Scientist: A methionine sits in a loop of our target, a YbaY family lipoprotein, just ahead of two consecutive prolines. The binder facing it is a nanobody.

The target sequence is MRSFLAPLVMIPALMAAACTTSPEPSSDTTEVRVTATYRERIMLPPGHTLTVRIEDVSRADAPSRVLAETRQPLDGRAPPYAVTLSVPNDEIDSRFEYAARAEIRDAAGALRFTTDTRHSVLTRGASNSADIVMVGVR

The starting nanobody is QVQLQESGGGLVQAGGSLRLSCAASGSISGIIAMGWYRQAPGKQRELVAVIEGEITYYADSVKGRFTISRDNAKNTVYLQMDSLRPEDTAVYYCNAYKFSGGYTQYWGQGTQVTVSS

In silico complex, binder last:
């Protein structure tokens, strides 16, 4: 006649699997990708430096303000040159116009290539990238 | 249209010296720099030296052994090559950079330099 042993139900430990709320990485910057080239089929001597800037160009009657800048030696590398600049988000105002610029200077600091057209970025529907064809200057 | 004429190449013993010359003619207004490149068999053409005004540039492999100079009155560039080594054996090309609404690079026909051990 009857003896049922009741099985001990082990309650699995409550798992707050949703407790892995890692802090989301904050992003204080926006990246701008710039590709700079020129049409001349030449071999640049050593000592040339590429400078790429993101500038506030909203005021035609004042010098532009530089938000981000990178400089790199070219070391005989042929174009195209790809760079990425990080712009602090607190420097970006939707009311303002921003542009990418590229230039190449020789070892003496003489300007050899420059940007002669506007390359809008960041605001007013512009992308976060620019493809710049520089012009040779003397 | 710029024409470049090299001279001064030849055969020399290791440790010896040669002097290359390159005269520019034609539409030479707007030449801003002149120099030398070289190409050894089976290798890519590489920079040797460039002169722009008073500023000179040298490949690391030739620094202290080669000297570039220019005679502006003759539109001629020179390459003094001292302490020559067998690895300096190459065709040496004169080169000019001209600006006229953009940059253009002109080349000579080349002169052979052979350094025997």
């Amino acid at each position: 006649m009857r003896s049922f042993l009741a099985p001990l139900v082990m309650i699995p430990a409550l798992m707050a699997a949703a407790c892995t709320t890692s802090p989301e990485p904050s992003s204080d910057t926006t990246e701008v990708r710039v590709t700079a080239t020129y049409r001349e089929r030449i071999m640049l001597p050593p000592g040339h430096t590429l400078t790429v800037r993101i500038e506030d160009v909203s005021r035609a009657d004042a010098p532009s303000r530089v938000l981000a800048e990178t400089r790199q030696p070219l070391d005989g590398r042929a174009p195209p040159y790809a760079v990425t600049l990080s712009v602090p988000n607190d420097e970006i105002d939707s009311r303002f116009e921003y542009a990418a610029r590229a230039e190449i200077r020789d070892a003496a600091g003489a300007l050899r290539f420059t940007t002669d057209t506007r390359h809008s970025v960041l605001t007013r529907g512009a992308s976060n990238s620019a493809d710049i064809v520089m012009v040779g200057v003397r | 249209q710029v024409q470049l004429q090299e001279s001064g190449g030849g055969l020399v013993q290791a440790g010896g010296s040669l002097r290359l010359s390159c005269a520019a003619s034609g539409s030479i207004s707007g030449i801003i720099a002149m120099g030398w490149y070289r190409q050894a068999p089976g290798k890519q053409r590489e920079l040797v030296a460039v002169i722009e005004g008073e500023i000179t540039y040298y490949a690391d492999s030739v620094k202290g052994r080669f000297t570039i100079s220019r005679d502006n009155a003759k539109n001629t560039v020179y390459l003094q090559m001292d302490s020559l080594r067998p690895e300096d054996t190459a065709v040496y090309y004169c080169n000019a950079y001209k600006f006229s609404g953009g940059y253009t690079q002109y080349w000579g026909q080349g002169t052979q330099v052979t350094v025997s051990s």

Colleague: Every structure and outcome here is computed, with no measured affinity behind it. Numbering is sequential along each chain, not by an antibody scheme. That methionine is the target's M43. Substitutions are always in the binder, and the residues they touch are the target's. Each mutant is built on the baseline, the best design so far, and compared with it.

Scientist: Take I32W+Y57F+F99Y. The binder's I32 in CDR1 touches R138, Y57 in CDR2 rests on P46 and A107, and F99 in CDR3 lies along G136, V137 and R138. Would this compromise the hold?

Colleague: Unlikely; the predicted hold tightens, making this the baseline. W32 reaches P45, H48 and R112, F57 adds G47, and Y99 keeps the same partners. The binder's I55 also meets A107. Tryptophan's broad ring plausibly covers more of the proline-rich loop, though this mutant cannot apportion the credit.

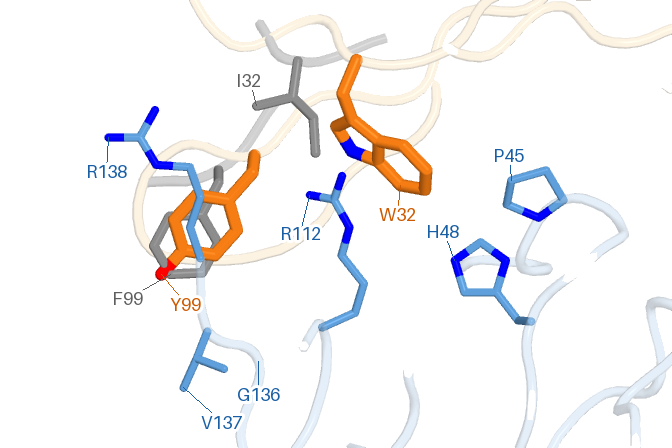
F99Y and I32W near the target's P45, H48, R112 and G136 to R138, with old side chains gray, new ones orange and target residues blue. These views use one predicted model apiece and draw its polar contacts as dashes; the text follows the consensus of the predictions, so the two can differ.

Scientist: Y99L replaces the ring lying along G136 to R138. Does the binder attach better?

Colleague: No, it is predicted to attach far less well, and no reliable complex emerges. Leucine is hydrophobic but branched, so this stretch may need a flat aromatic face.

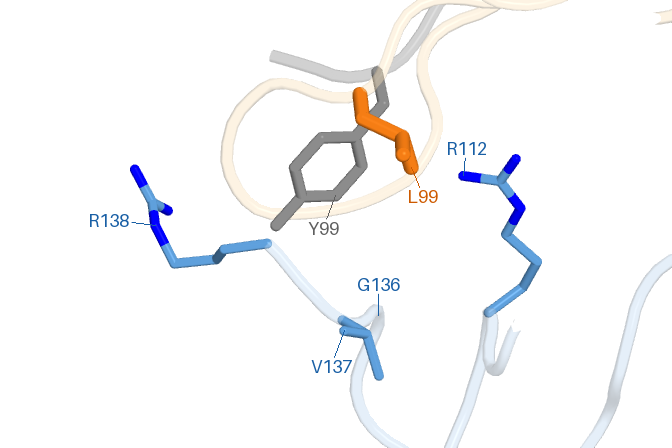
Y99L beside the target's R112, G136, V137 and R138.

Scientist: Consider W32D+Y103F+Q105Y. W32 covers P45, H48 and R112. In CDR3, Y103 nestles among E40, I42, R112, F113 and G136, hydrogen bonding to R112 and the V137 backbone, while Q105 touches I42 and bonds to the M43 backbone. Is this mutant worse than the baseline?

Colleague: Yes, far worse in the prediction, with no dependable placement. It trades a large ring for a charge, removes a hydroxyl and adds bulk near I42. Any of these could be responsible.

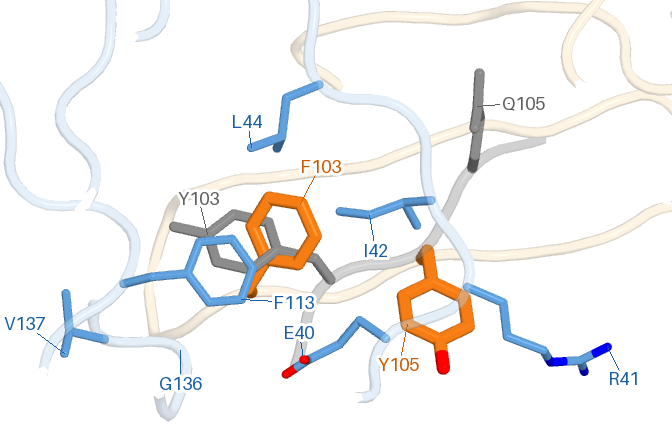
Y103F and Q105Y with the target's E40, R41, I42, L44, F113, G136 and V137.

Scientist: In V50I+Y103L, CDR2's V50, which touches P46, grows, and the tyrosine beside R112 and F113 becomes leucine. Does that impair binding?

Colleague: Yes, predicted binding is severely impaired. The binder lands in a different pose, with I50 on S94 and R95, and L103 against T30, I92 and L122. Losing the tyrosine may release the original site, but I50 could contribute.

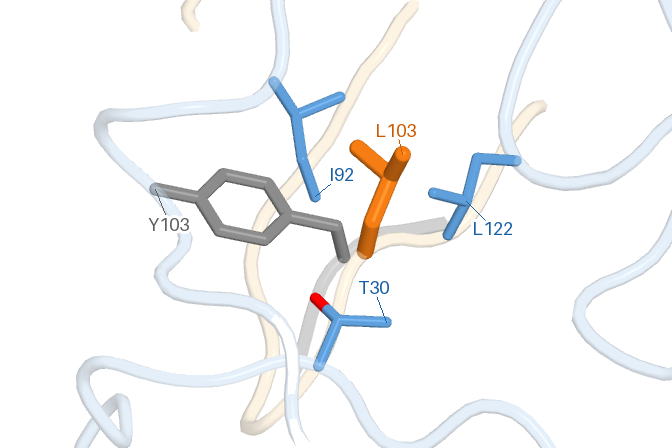
Y103L with the target's T30, I92 and L122, the old binder overlaid on the new pose.

Scientist: W32I+F57Y+Y99L alters the rings on P45, H48 and R112, on P46, G47 and A107, and on G136 to R138. Should it keep, gain or lose binding?

Colleague: It is likely to lose a great deal, and its position on the target is uncertain. Y99L alone has that effect, so this says little about the two reversions.

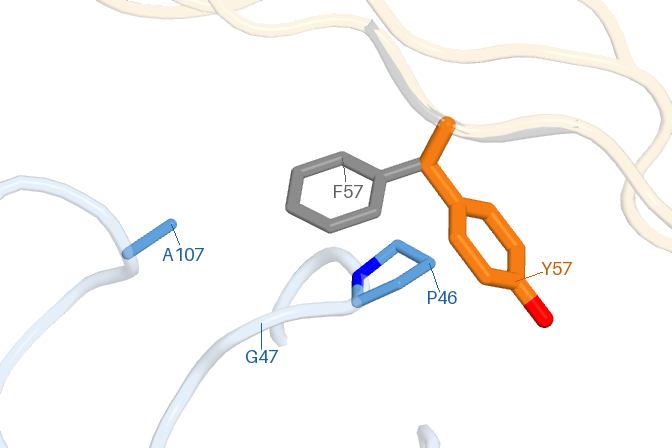
F57Y overlaid on the baseline pose, near the target's P46, G47 and A107.

Scientist: Now E52D+Y97W+Y103R. CDR2's E52 sits against the similarly charged D106, CDR3's Y97 rests on P45, and Y103 bonds to R112. Tighter or looser?

Colleague: Much looser, as modelled, without a trustworthy pose. Arginine at 103 would bring positive charge up to the target's R112, and aspartate keeps the negative charge near D106. Those are plausible liabilities, but no substitution is isolated.

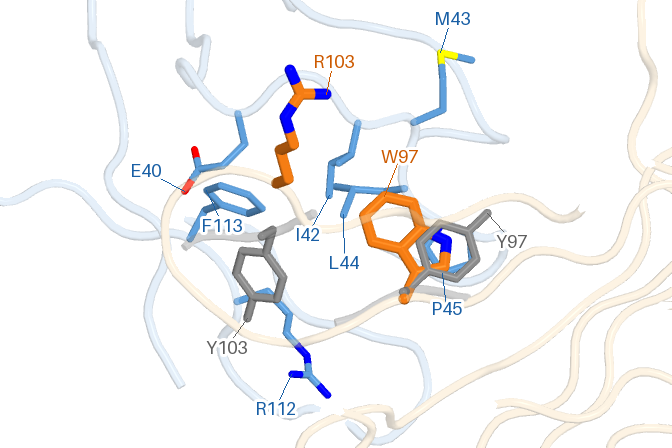
Y103R and Y97W overlaid on the baseline pose, with the target's E40, I42 to P45, R112 and F113.

Scientist: Y103W enlarges the ring that sits between E40, I42, R112 and F113. Would that compromise the hold?

Colleague: Yes, it likely would. W103 stays in the site and bonds to the backbones of R112 and V137, but the hydrogen bond to the R112 side chain disappears, as does packing on E40. Tyrosine's shape and hydroxyl seem a closer match.

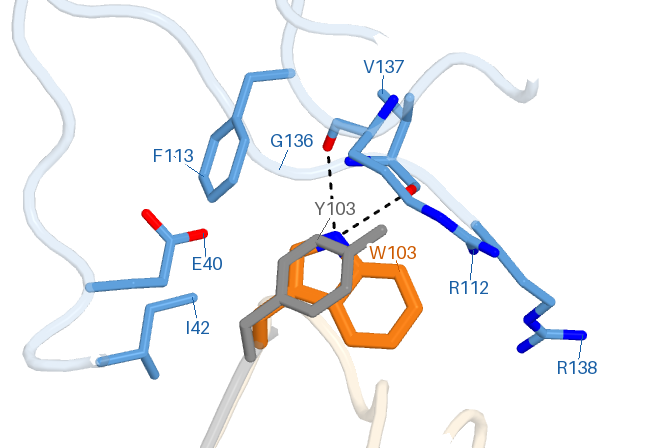
Y103W among the target's E40, I42, R112, F113 and G136 to R138.

Scientist: W32I+F57Y restores the starting residues where W32 meets P45, H48 and R112 and F57 meets P46, G47 and A107. Does it attach better?

Colleague: No, it is expected to attach less well. I32 touches only R138, Y57 loses G47, and the binder's I55 leaves A107. Since Y99 remains, W32, F57 or both appear to matter, probably by covering more of the loop.

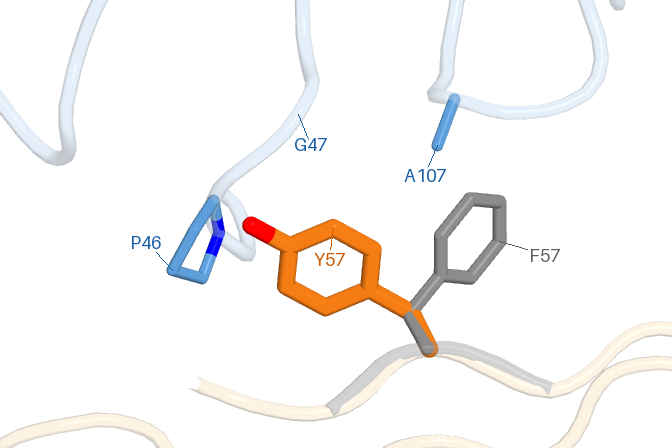
F57Y near the target's P46, G47 and A107, the old binder overlaid on the new pose.

Scientist: V50I+Y103D enlarges the valine on P46 and puts an acid in place of the tyrosine bonded to R112. Is it worse than the baseline?

Colleague: Yes, it is computed to be far worse, with no convincing complex. Aspartate might seem a partner for R112, but it is short, lacks a ring and would also lie near the acidic E40. The share of V50I remains unknown.

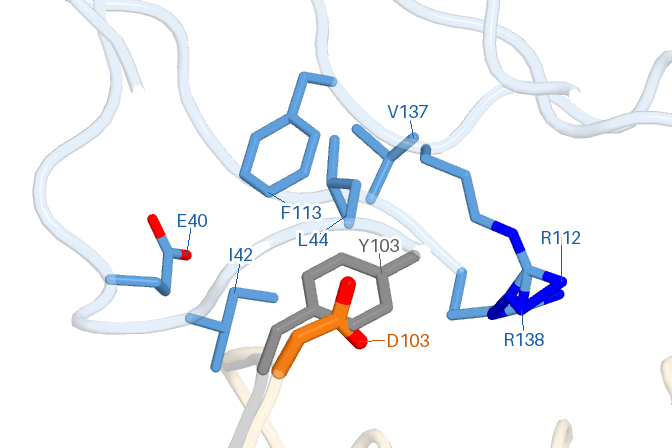
Y103D with the target's E40, I42, L44, R112, F113, V137 and R138.

Scientist: Does F57I, replacing the ring across P46, G47 and A107, impair binding?

Colleague: Yes, modelled binding weakens. I57 retains only P46. Glycine and alanine make a shallow surface, which a flat ring probably spans better than a branched chain.

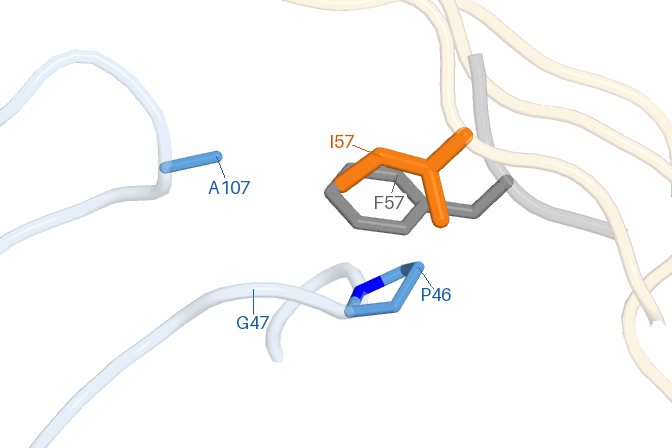
F57I beside the target's P46, G47 and A107.

Scientist: Y103V puts a small hydrophobic residue where tyrosine packs on F113 and bonds to R112 and V137. Keep, gain or lose?

Colleague: Likely a heavy loss, and the binder finds no clear seat. This single substitution shows how much rests on Y103. Valine presumably cannot fill the space, and its side chain offers no hydrogen bonds.

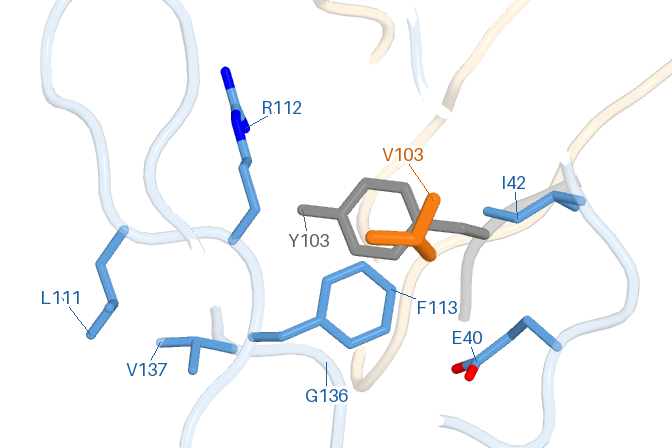
Y103V among the target's E40, I42, L111, R112, F113, G136 and V137.

Scientist: F57P+Y103F changes the ring on P46, G47 and A107, and strips the hydroxyl from the tyrosine beside R112. Tighter or looser?

Colleague: Far looser by prediction, with the pose unresolved. Proline removes a ring face and may distort the CDR2 backbone, while phenylalanine cannot make tyrosine's side-chain hydrogen bonds. Either might suffice.

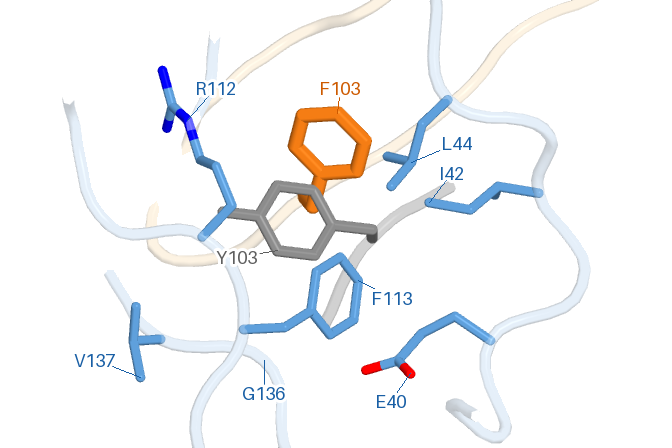
Y103F with the target's E40, I42, L44, R112, F113, G136 and V137.

Scientist: Y99F takes the hydroxyl off the ring along G136 to R138. Would that compromise the hold?

Colleague: Unlikely; the predicted hold stays about the same, and the baseline keeps Y99. F99 touches the same residues, so the ring seems to be what counts here. That also points to positions 32 and 57 as the source of the first mutant's gain.

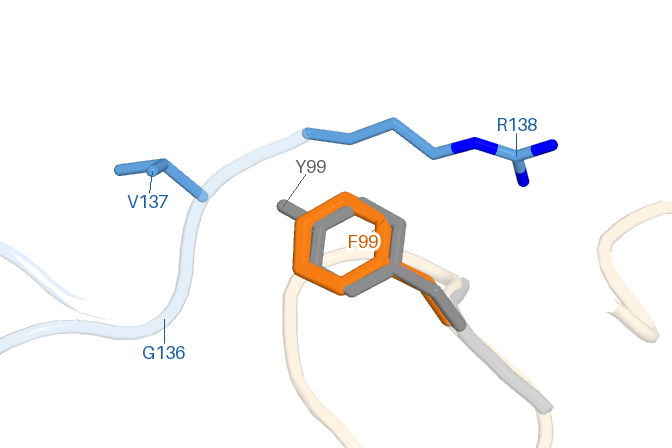
Y99F against the target's G136, V137 and R138.

Scientist: Y97E swaps the ring on P45 for an acid. Does the binder attach better?

Colleague: No, far less well according to the prediction, which settles on no firm arrangement. Aromatic faces pack well on proline, whereas glutamate would probably bury a charge against this nonpolar stretch.

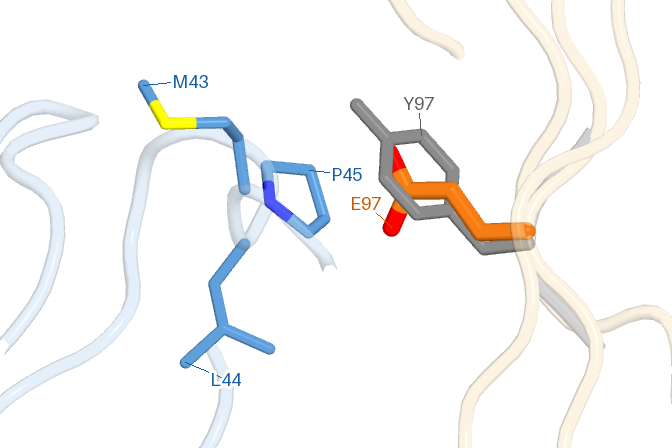
Y97E overlaid on the baseline pose, near the target's M43, L44 and P45.

Scientist: Y99D+Y103F alters both the tyrosine along G136 to R138 and the one bonded to R112. Is this mutant worse?

Colleague: Yes, predicted to be much worse, and its docking is unreliable. Any attraction between D99 and the target's R138 apparently fails to offset the missing ring, the missing hydroxyl at 103, or both.

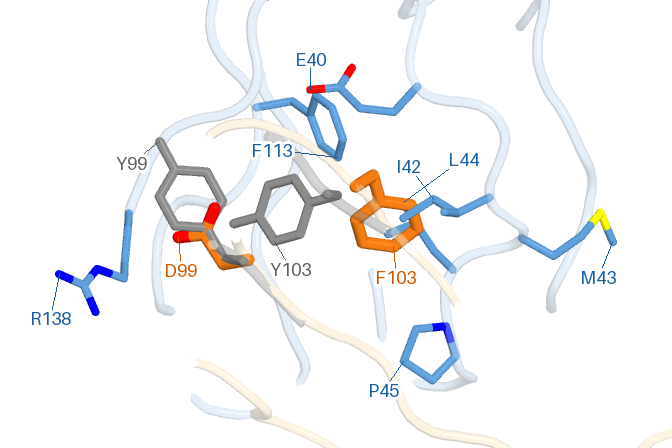
Y103F and Y99D overlaid on the baseline pose, with the target's E40, I42 to P45, F113 and R138.

Scientist: Y97W+T104S enlarges the ring on P45 and trims a CDR3 threonine that only grazes I42. Does it impair binding?

Colleague: No, predicted binding improves, and this becomes the baseline. W97 keeps P45, adds L44 and hydrogen bonds to the M43 backbone, while S104 still just brushes I42. The indole is the likelier contributor, though it isn't isolated. Its earlier poor showing, alongside E52D and Y103R, probably reflects those companions.

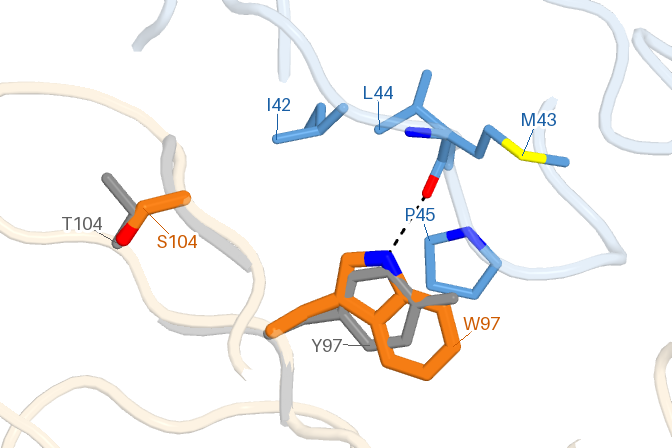
Y97W and T104S along the target's I42, M43, L44 and P45.

Scientist: On this baseline, Y103 packs on E40, I42, R112, F113 and G136, bonding to the R112 side chain and the R112 and V137 backbones. Should Y103W now keep, gain or lose binding?

Colleague: It is expected to lose a lot. W103 keeps those backbone bonds but gives up I42 and, again, the bond to the R112 side chain. The binder's V50 shifts from P46 to P45. That recurring lost bond is a plausible cause, although the contacts don't explain the larger penalty here.

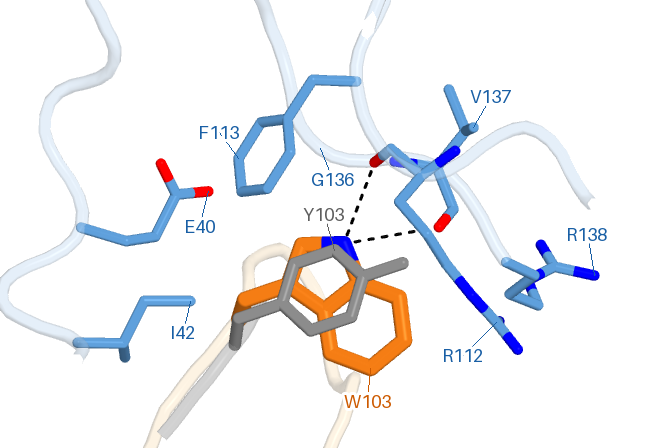
Y103W with the target's E40, I42, R112, F113 and G136 to R138.

Scientist: Q105L replaces the glutamine that touches I42 and bonds to the M43 backbone. Tighter or looser?

Colleague: Tighter, as predicted, so it is carried forward. L105 gives up the hydrogen bond and packs on both I42 and M43. The binder's A33 gains P45, while Y103 lets go of I42. Covering two hydrophobic side chains seems worth more than that polar contact.

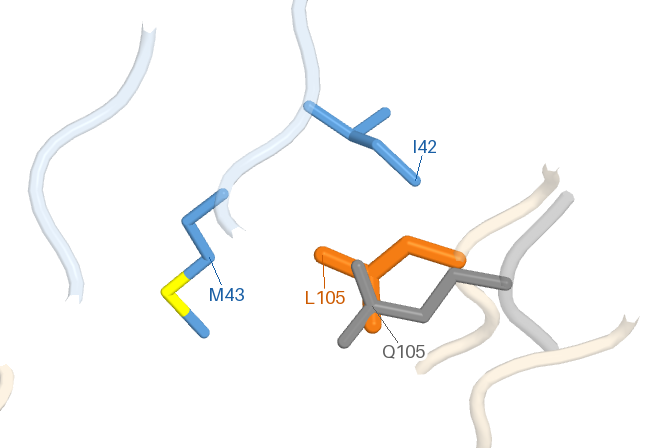
Q105L against the target's I42 and M43.

Scientist: Which design comes out best overall?

Colleague: That one, carrying I32W+Y57F+Y97W+F99Y+T104S+Q105L. It is predicted to bind far better than the start, with a confidently modelled interface.

Its sequence is QVQLQESGGGLVQAGGSLRLSCAASGSISGIWAMGWYRQAPGKQRELVAVIEGEITFYADSVKGRFTISRDNAKNTVYLQMDSLRPEDTAVYYCNAWKYSGGYSLYWGQGTQVTVSS

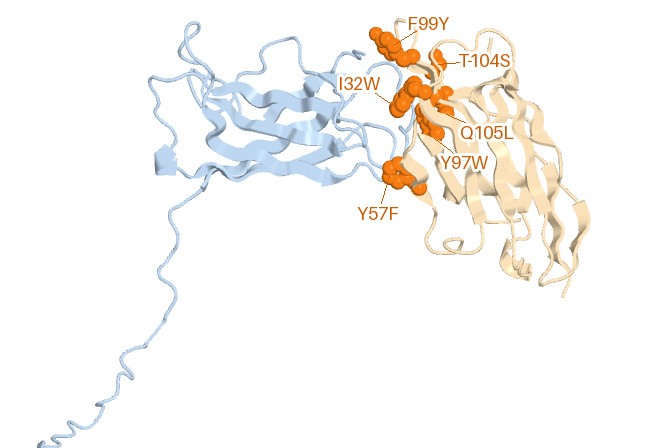
The final complex, with the target pale blue, the binder pale orange and side chains differing from the start as orange spheres.

Scientist: What does this target want from a binder?

Colleague: The predictions favor aromatic and hydrophobic cover along the target's loop from I42 to H48. That means binder L105 on I42 and M43, W97 on L44 and P45, W32 on P45 and H48, and F57 across P46, G47 and A107, with framework Y37 and W107 also on M43. They favor tyrosine specifically at binder position 103, packed on F113 and bonded to R112, and either tyrosine or phenylalanine at 99, against V137 and R138.

They disfavor branched aliphatic residues at 57, 99 and 103, tryptophan at 103, and glutamate at 97. Other charged replacements and Y103F fare poorly only in combinations, so caution about them is less firmly grounded.